# Antibody variants against the flagellar assembly factor FliW

The target is the flagellar assembly factor FliW from Bacillaceae: MIIHTKFEETIEVDEKDIIHFEQGLPGFEDEKNFVLIPMEGTPFSTLQSVSTRELAFFTTNPFLFFKEYDFEIIKSVQEYLRIKDVSDVMIQVILTIHEPLEKSTANLQAPLVINYKENLAKQVVLLDTTYGTRHELNESNLMGQEG

The starting antibody Fv, numbered sequentially along each chain, is: VH: EVQLVESGGGLVQPGGSLRLSCAASGFTFSSYAMNWVRQAPGKGLEWVGEIRVEFLSYTTHYAESVKGRFTISRDDSKNSLYLQMNSLKTEDTAVYYCAREKYSFFEANTPSQRENPWGQGTTVTVSS VL: DIVMTQTPLSLSVTPGQPASISCKSSQSFAFRFIDLFINWVLQKPGQSPQRLIYELSKRDSGVPDRFSGSGSGTDFTLKISRVEAEDVGVYYCMQTWKGWTFGQGTKLEIK

Predicted complex (target, then binder):
């Protein structure tokens, strides 16, 4: 199928690659279908709404920037997303892009948990955590220098 | 094609110093984190440390066995990675490899991500 | 420290037969994302290491499809569907999550 994107005019996607957010995203609850468009050779992607061209988010794999980033996917979320084991799961976090790029921030408090085998996803707000919504990408010394 | 060539190995006495170099080509060196790995004679692979890109403030991380004695640096203008080894011990005797991290911040659609990220190695012998 | 433990440490295989190498991580990862950081590396006799598998199951360019990686949780496996003479060497699993750590190696030999 053909979809219109915020950053490129159109792309062709396979319908099996559409990621279903059955509850949408917080603030965008009616947006249920997205495609994750990777920037090949980089850890960055865009999460593009299938139905709304102007709605897209920059995302990344947080474990490449924040090596100590860690949380548990609770049982109810595992069941909701039909997760059978960790190999089913992809994690992305939404970025807020700033100038210069190294001052961009990641929302580590609310990861996108994606079962890429079932193409089901949920933005999960982590409770009882010290992670915030605006962790700078270049602050690795604060998050995991000790590895 | 990704190429990593180590140099600067040799024979040195315990307590001495040596500086290894790794020359990179076939990819945008400044966009990738780099690692050092070593292999003692007849032994397995052992990670030495990493250095990250300028975007991440060139931060470094080291294996406990080398902390305080080894320093990793890079010169992006020369496509070069360095390992400064001080206070050398006989157990530092090994072949030293440089290795590239997988991801690039600024290159899309690069085939180098699926290419072998390991160098050829340089031999360091610490012996009295 | 994440410890990677390989079994077996030595494997002798008749050409054309399958081989399987197991790797276990020391951390229990109930739905943690260690599979993004699991690689397999081959070191042929007298050569430098070469990567075979990255991100648990993705083959590097030029790696034959008889090699496959799989696993979940703490248990990871490299399979060779039909061993060939050029496959001799030492196989390492490794993780790149918290520093790099390697398994002890599995020496594969031809019977």

Every structure and every effect on binding described here is a computed prediction, not a measurement.

## Heavy E107Y

Heavy Glu107, in CDR-H3, becomes tyrosine. The starting design, our first parent sequence, cannot be placed reliably on FliW, so the glutamate has no known partners. The prediction for E107Y suggests poorer binding, and the edit is dropped. The mutant's placement is also uncertain, leaving no structural explanation.

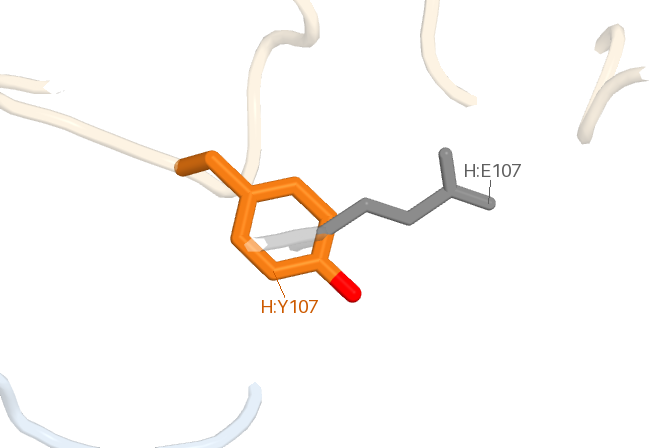
Heavy E107Y, with the old binder laid onto the new pose, shows the old side chain in gray and the new in orange, with no target residue (blue in close-ups) near enough to draw. Throughout, dashed lines are the polar contacts of just the one model drawn; the text counts only contacts that most of the models share.

## Light R32L

Leucine replaces light Arg32, a CDR-L1 residue whose contacts are likewise unresolved. The binding outlook is likely negative, so arginine stays. Losing the positive charge may matter, but there is no trustworthy pose to check this against.

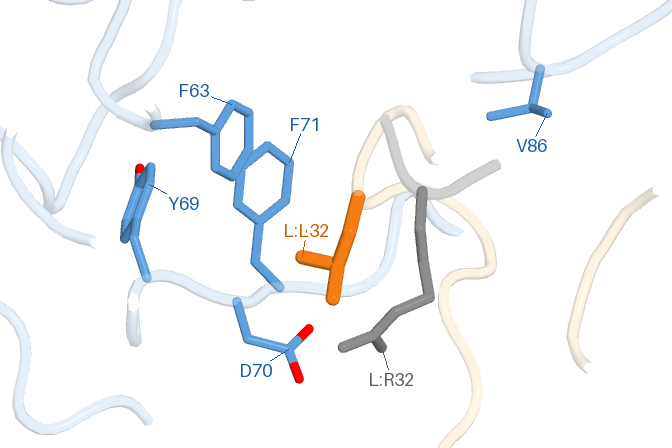
Light R32L is shown with target Phe63, Tyr69, Asp70, Phe71 and Val86.

## Light F31L

Next door, light Phe31, also without assignable contacts, trades its aromatic ring for a leucine side chain. This mutant is predicted to be affinity-reducing and is set aside. Its position on FliW is too doubtful to reveal why.

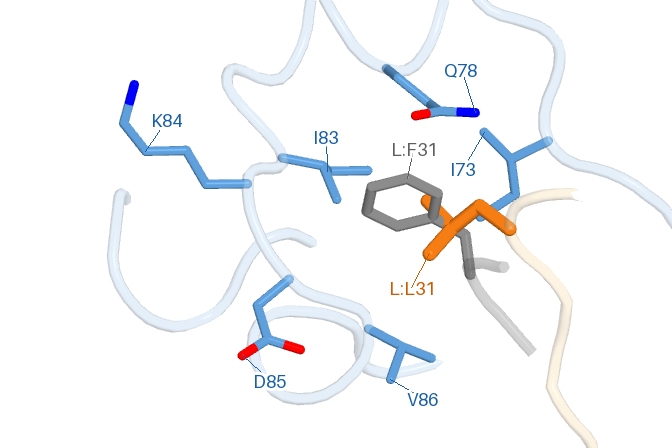
Light F31L is shown with target Ile73, Gln78, Ile83, Lys84, Asp85 and Val86.

## Light T96W

In CDR-L3, light Thr96, whose partners are unknown, becomes a bulky tryptophan. Modelling T96W points to poorer binding, and threonine is retained. No dependable pose emerges to account for the result.

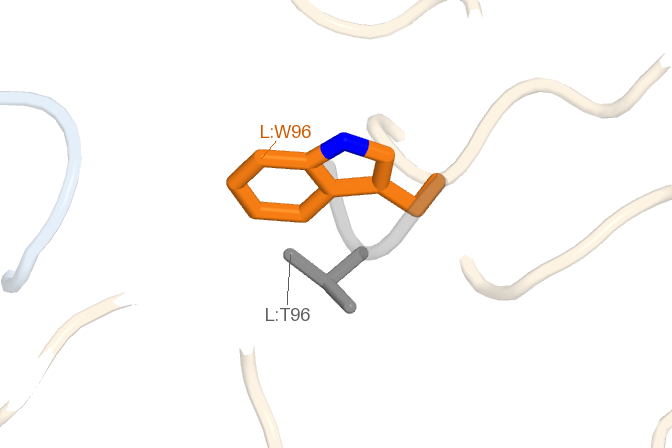
Light T96W is shown with no target residue close enough to draw.

## Heavy E107P

Heavy Glu107, still without defined contacts, becomes proline, which restricts the backbone. The outlook for binding is likely neutral, and the parent sequence stands. The complex remains unresolved.

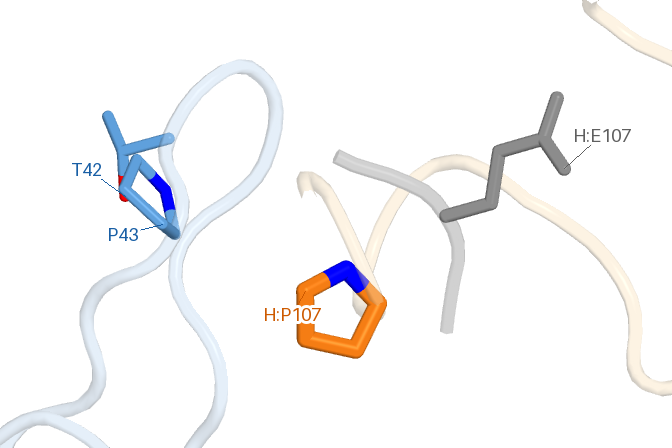
Heavy E107P is shown near target Thr42 and Pro43, with the old binder laid onto the new pose.

## Light D35G

Light Asp35 in CDR-L1 has no established partners, and glycine removes its acidic side chain entirely. The mutant is computed to be affinity-neutral and is not kept. It still lacks a reliable placement.

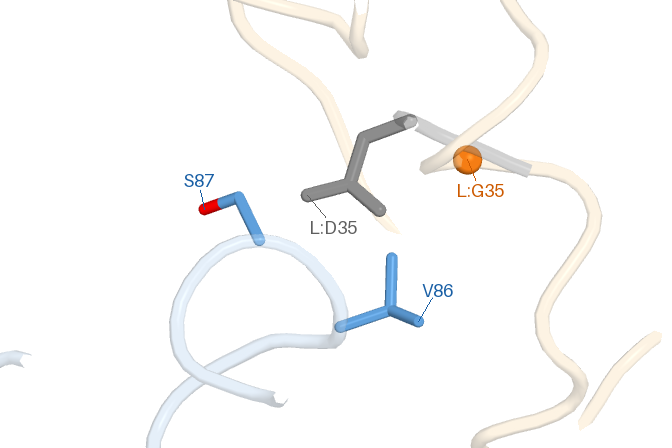
Light D35G is shown with target Val86 and Ser87.

## Light D35A

The same light Asp35, its contacts undetermined, now becomes alanine. The prediction suggests better binding, and D35A enters the parent sequence.

The complex can now be interpreted, and light Ala35 just grazes target Val86. Glycine also removes the charge but brings no gain, so charge alone is an unlikely explanation. Alanine's methyl group may suit the nonpolar neighbor, or it may hold the loop steadier than glycine does.

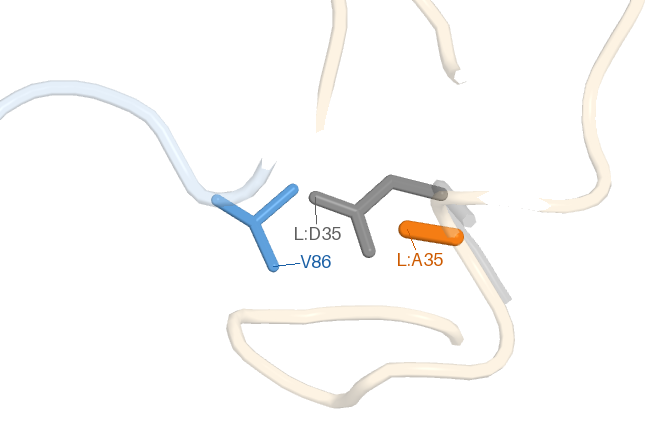
Light D35A is shown beside target Val86, with the old binder laid onto the new pose.

## Light F33V

Light Phe33 in CDR-L1 rests against target Phe63, Phe71 and Ile91, and the edit shrinks it to valine. The predicted binding outlook is strongly positive, and F33V is carried forward.

Light Val33 keeps those partners, adds target Asp70 and Ile73, and forms a backbone-to-backbone hydrogen bond with target Phe71. Elsewhere, light Phe31 and Ala35 settle against target Val86 and heavy Asn109 hydrogen-bonds to target Ser45, while light Leu36 leaves target Ser87. The smaller side chain probably lets the loop sit close enough for the backbones to pair.

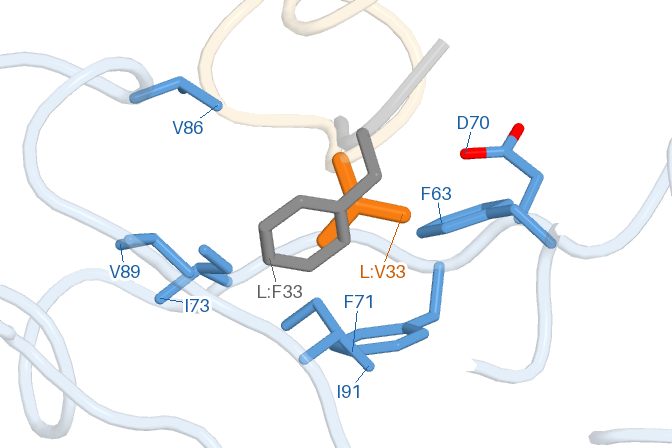
Light F33V is shown with target Phe63, Asp70, Phe71, Ile73, Val86, Val89 and Ile91.

## Heavy E107P alongside light F33V/D35A

Proline again replaces heavy Glu107, which in the current parent sequence only brushes target Thr42. The mutant is predicted to be affinity-neutral, so glutamate remains. Heavy Pro107 lies against target Pro43, but the hydrogen bond from heavy Asn109 to target Ser45 disappears. The gain and loss may cancel.

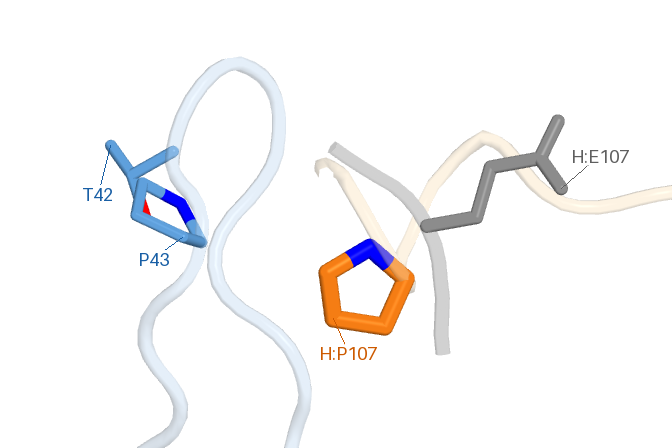
Heavy E107P is shown with target Thr42 and Pro43.

## Light F31L alongside light F33V/D35A

Leucine again replaces light Phe31, which now contacts target Gln78, Asp85 and Val86 and shares a backbone hydrogen bond with target Ile73. Modelling suggests weaker binding, and phenylalanine stays.

Light Leu31 preserves the backbone bond and the contact with target Gln78 but loses the other two partners. Heavy Tyr103 also parts from target Leu64. The broad ring seems to cover a surface that leucine cannot span.

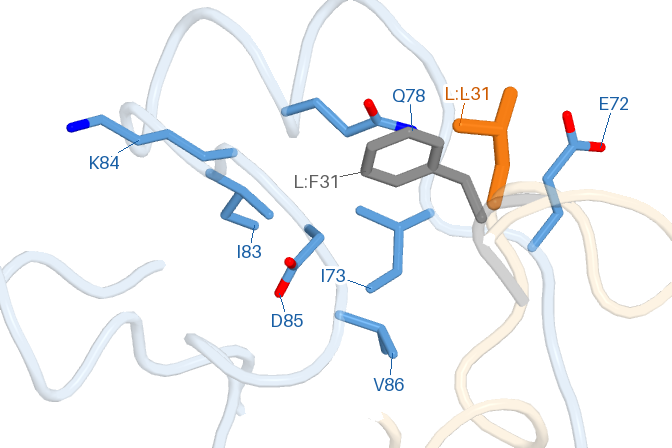
Light F31L is shown with target residues including Ile73, Gln78, Asp85 and Val86.

## Heavy F106G

Heavy Phe106 in CDR-H3 lies across target Gly41, Thr42 and Pro43, and glycine strips away its side chain. The effect on binding is likely neutral, and the edit is not adopted. Heavy Gly106 makes a backbone-to-backbone hydrogen bond with target Gly41, while heavy Ala108 reaches target Pro38. These contacts may compensate for the missing ring.

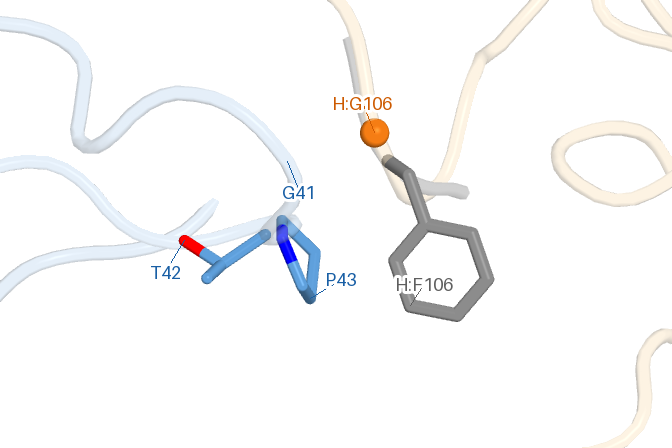
Heavy F106G is shown with target Gly41, Thr42 and Pro43.

## Light I34S

Light Ile34 in CDR-L1, which leans on target Asp70, becomes serine. This mutant is predicted to be affinity-enhancing and becomes the parent sequence.

Light Ser34 stays against target Asp70 and adds hydrogen bonds to it through both backbone and side chain. A hydroxyl can donate a hydrogen bond to a carboxylate where a hydrocarbon cannot, which plausibly explains the gain.

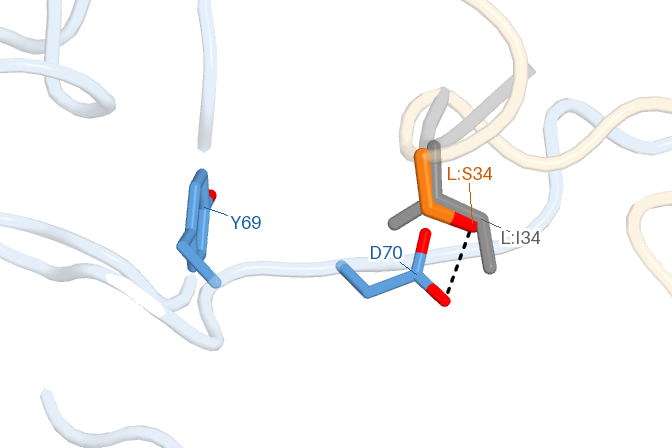
Light I34S is shown with target Tyr69 and Asp70.

## Light L36M

Light Leu36 in CDR-L1 touches target Val86, and the edit substitutes the longer, more flexible methionine. The calculation suggests poorer binding, so leucine is kept.

Light Met36 reaches target Phe63 as well as Val86. However, light Phe31 loses target Val86, and light Ser57 in CDR-L2 loses its hydrogen bond to target Asp85. These disturbances appear to outweigh the added contact.

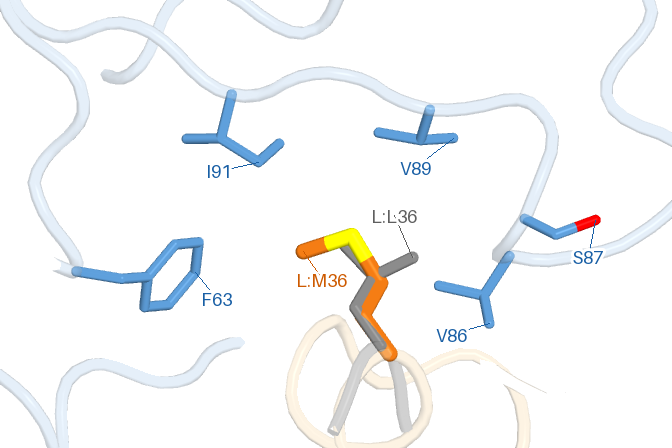
Light L36M is shown with target Phe63, Val86, Ser87, Val89 and Ile91.

## Light R32E

Light Arg32 runs along target Asp70, Phe71 and Glu72, forming a salt bridge with the aspartate. Glutamate reverses its charge. The predicted binding outlook is strongly negative, and the parent sequence is unchanged.

Light Glu32 has the same neighbors but puts a negative charge beside target Asp70. Light Phe31 loses target Val86 and light Ser57 loses its bond to target Asp85, although heavy Phe106 gains contact with target Pro43. Trading attraction for repulsion is the likely cause, consistent with the smaller setback from uncharged leucine in the starting design.

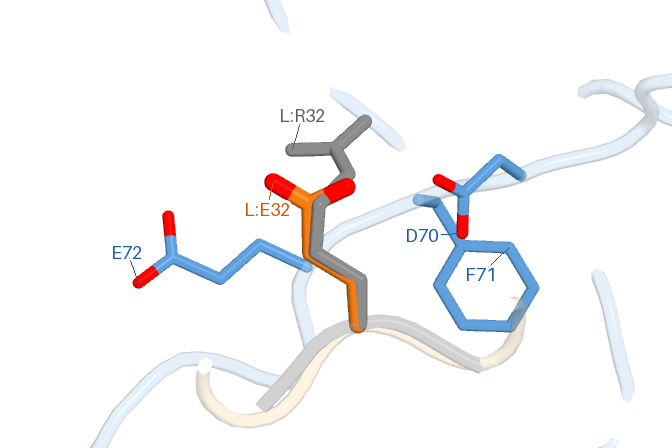
Light R32E is shown with target Asp70, Phe71 and Glu72.

## What FliW wants from a binder

The best design carries light F33V/I34S/D35A, has a confidently modelled interface, and is predicted to bind far better than the start: VH: EVQLVESGGGLVQPGGSLRLSCAASGFTFSSYAMNWVRQAPGKGLEWVGEIRVEFLSYTTHYAESVKGRFTISRDDSKNSLYLQMNSLKTEDTAVYYCAREKYSFFEANTPSQRENPWGQGTTVTVSS VL: DIVMTQTPLSLSVTPGQPASISCKSSQSFAFRVSALFINWVLQKPGQSPQRLIYELSKRDSGVPDRFSGSGSGTDFTLKISRVEAEDVGVYYCMQTWKGWTFGQGTKLEIK

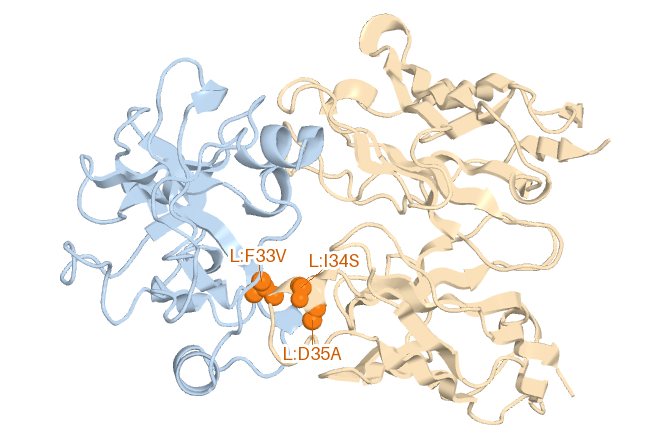
The whole final complex shows the target in pale blue and the binder in pale orange, with side chains that differ from the start as orange spheres.

The predictions favor a CDR-L1 that pairs its backbone with target Phe71 and Ile73. On the light chain, they prefer an aromatic ring at 31, a compact hydrophobic residue at 33, and alanine at 35 and leucine at 36 against target Val86. Target Asp70 is best met by a positive charge at light 32 and a small hydrogen-bond donor at light 34.

Other modelled contacts are untested by these edits. Heavy Phe55, Tyr103 and Phe105 cover the hydrophobic target stretch from Phe63 to Phe65, and heavy Glu50 forms a salt bridge with target Lys67. Light Ser57 and Lys58 hydrogen-bond to target Ser87, and light Trp97 to the backbone of target Lys67 and Tyr69.

Glycine at heavy 106 and proline at heavy 107 appear tolerated but bring no predicted benefit. The predictions disfavor tyrosine at heavy 107, leucine at light 31 or 32, phenylalanine at light 33, methionine at light 36 and tryptophan at light 96. They weigh heavily against a negative charge at light 32, next to target Asp70.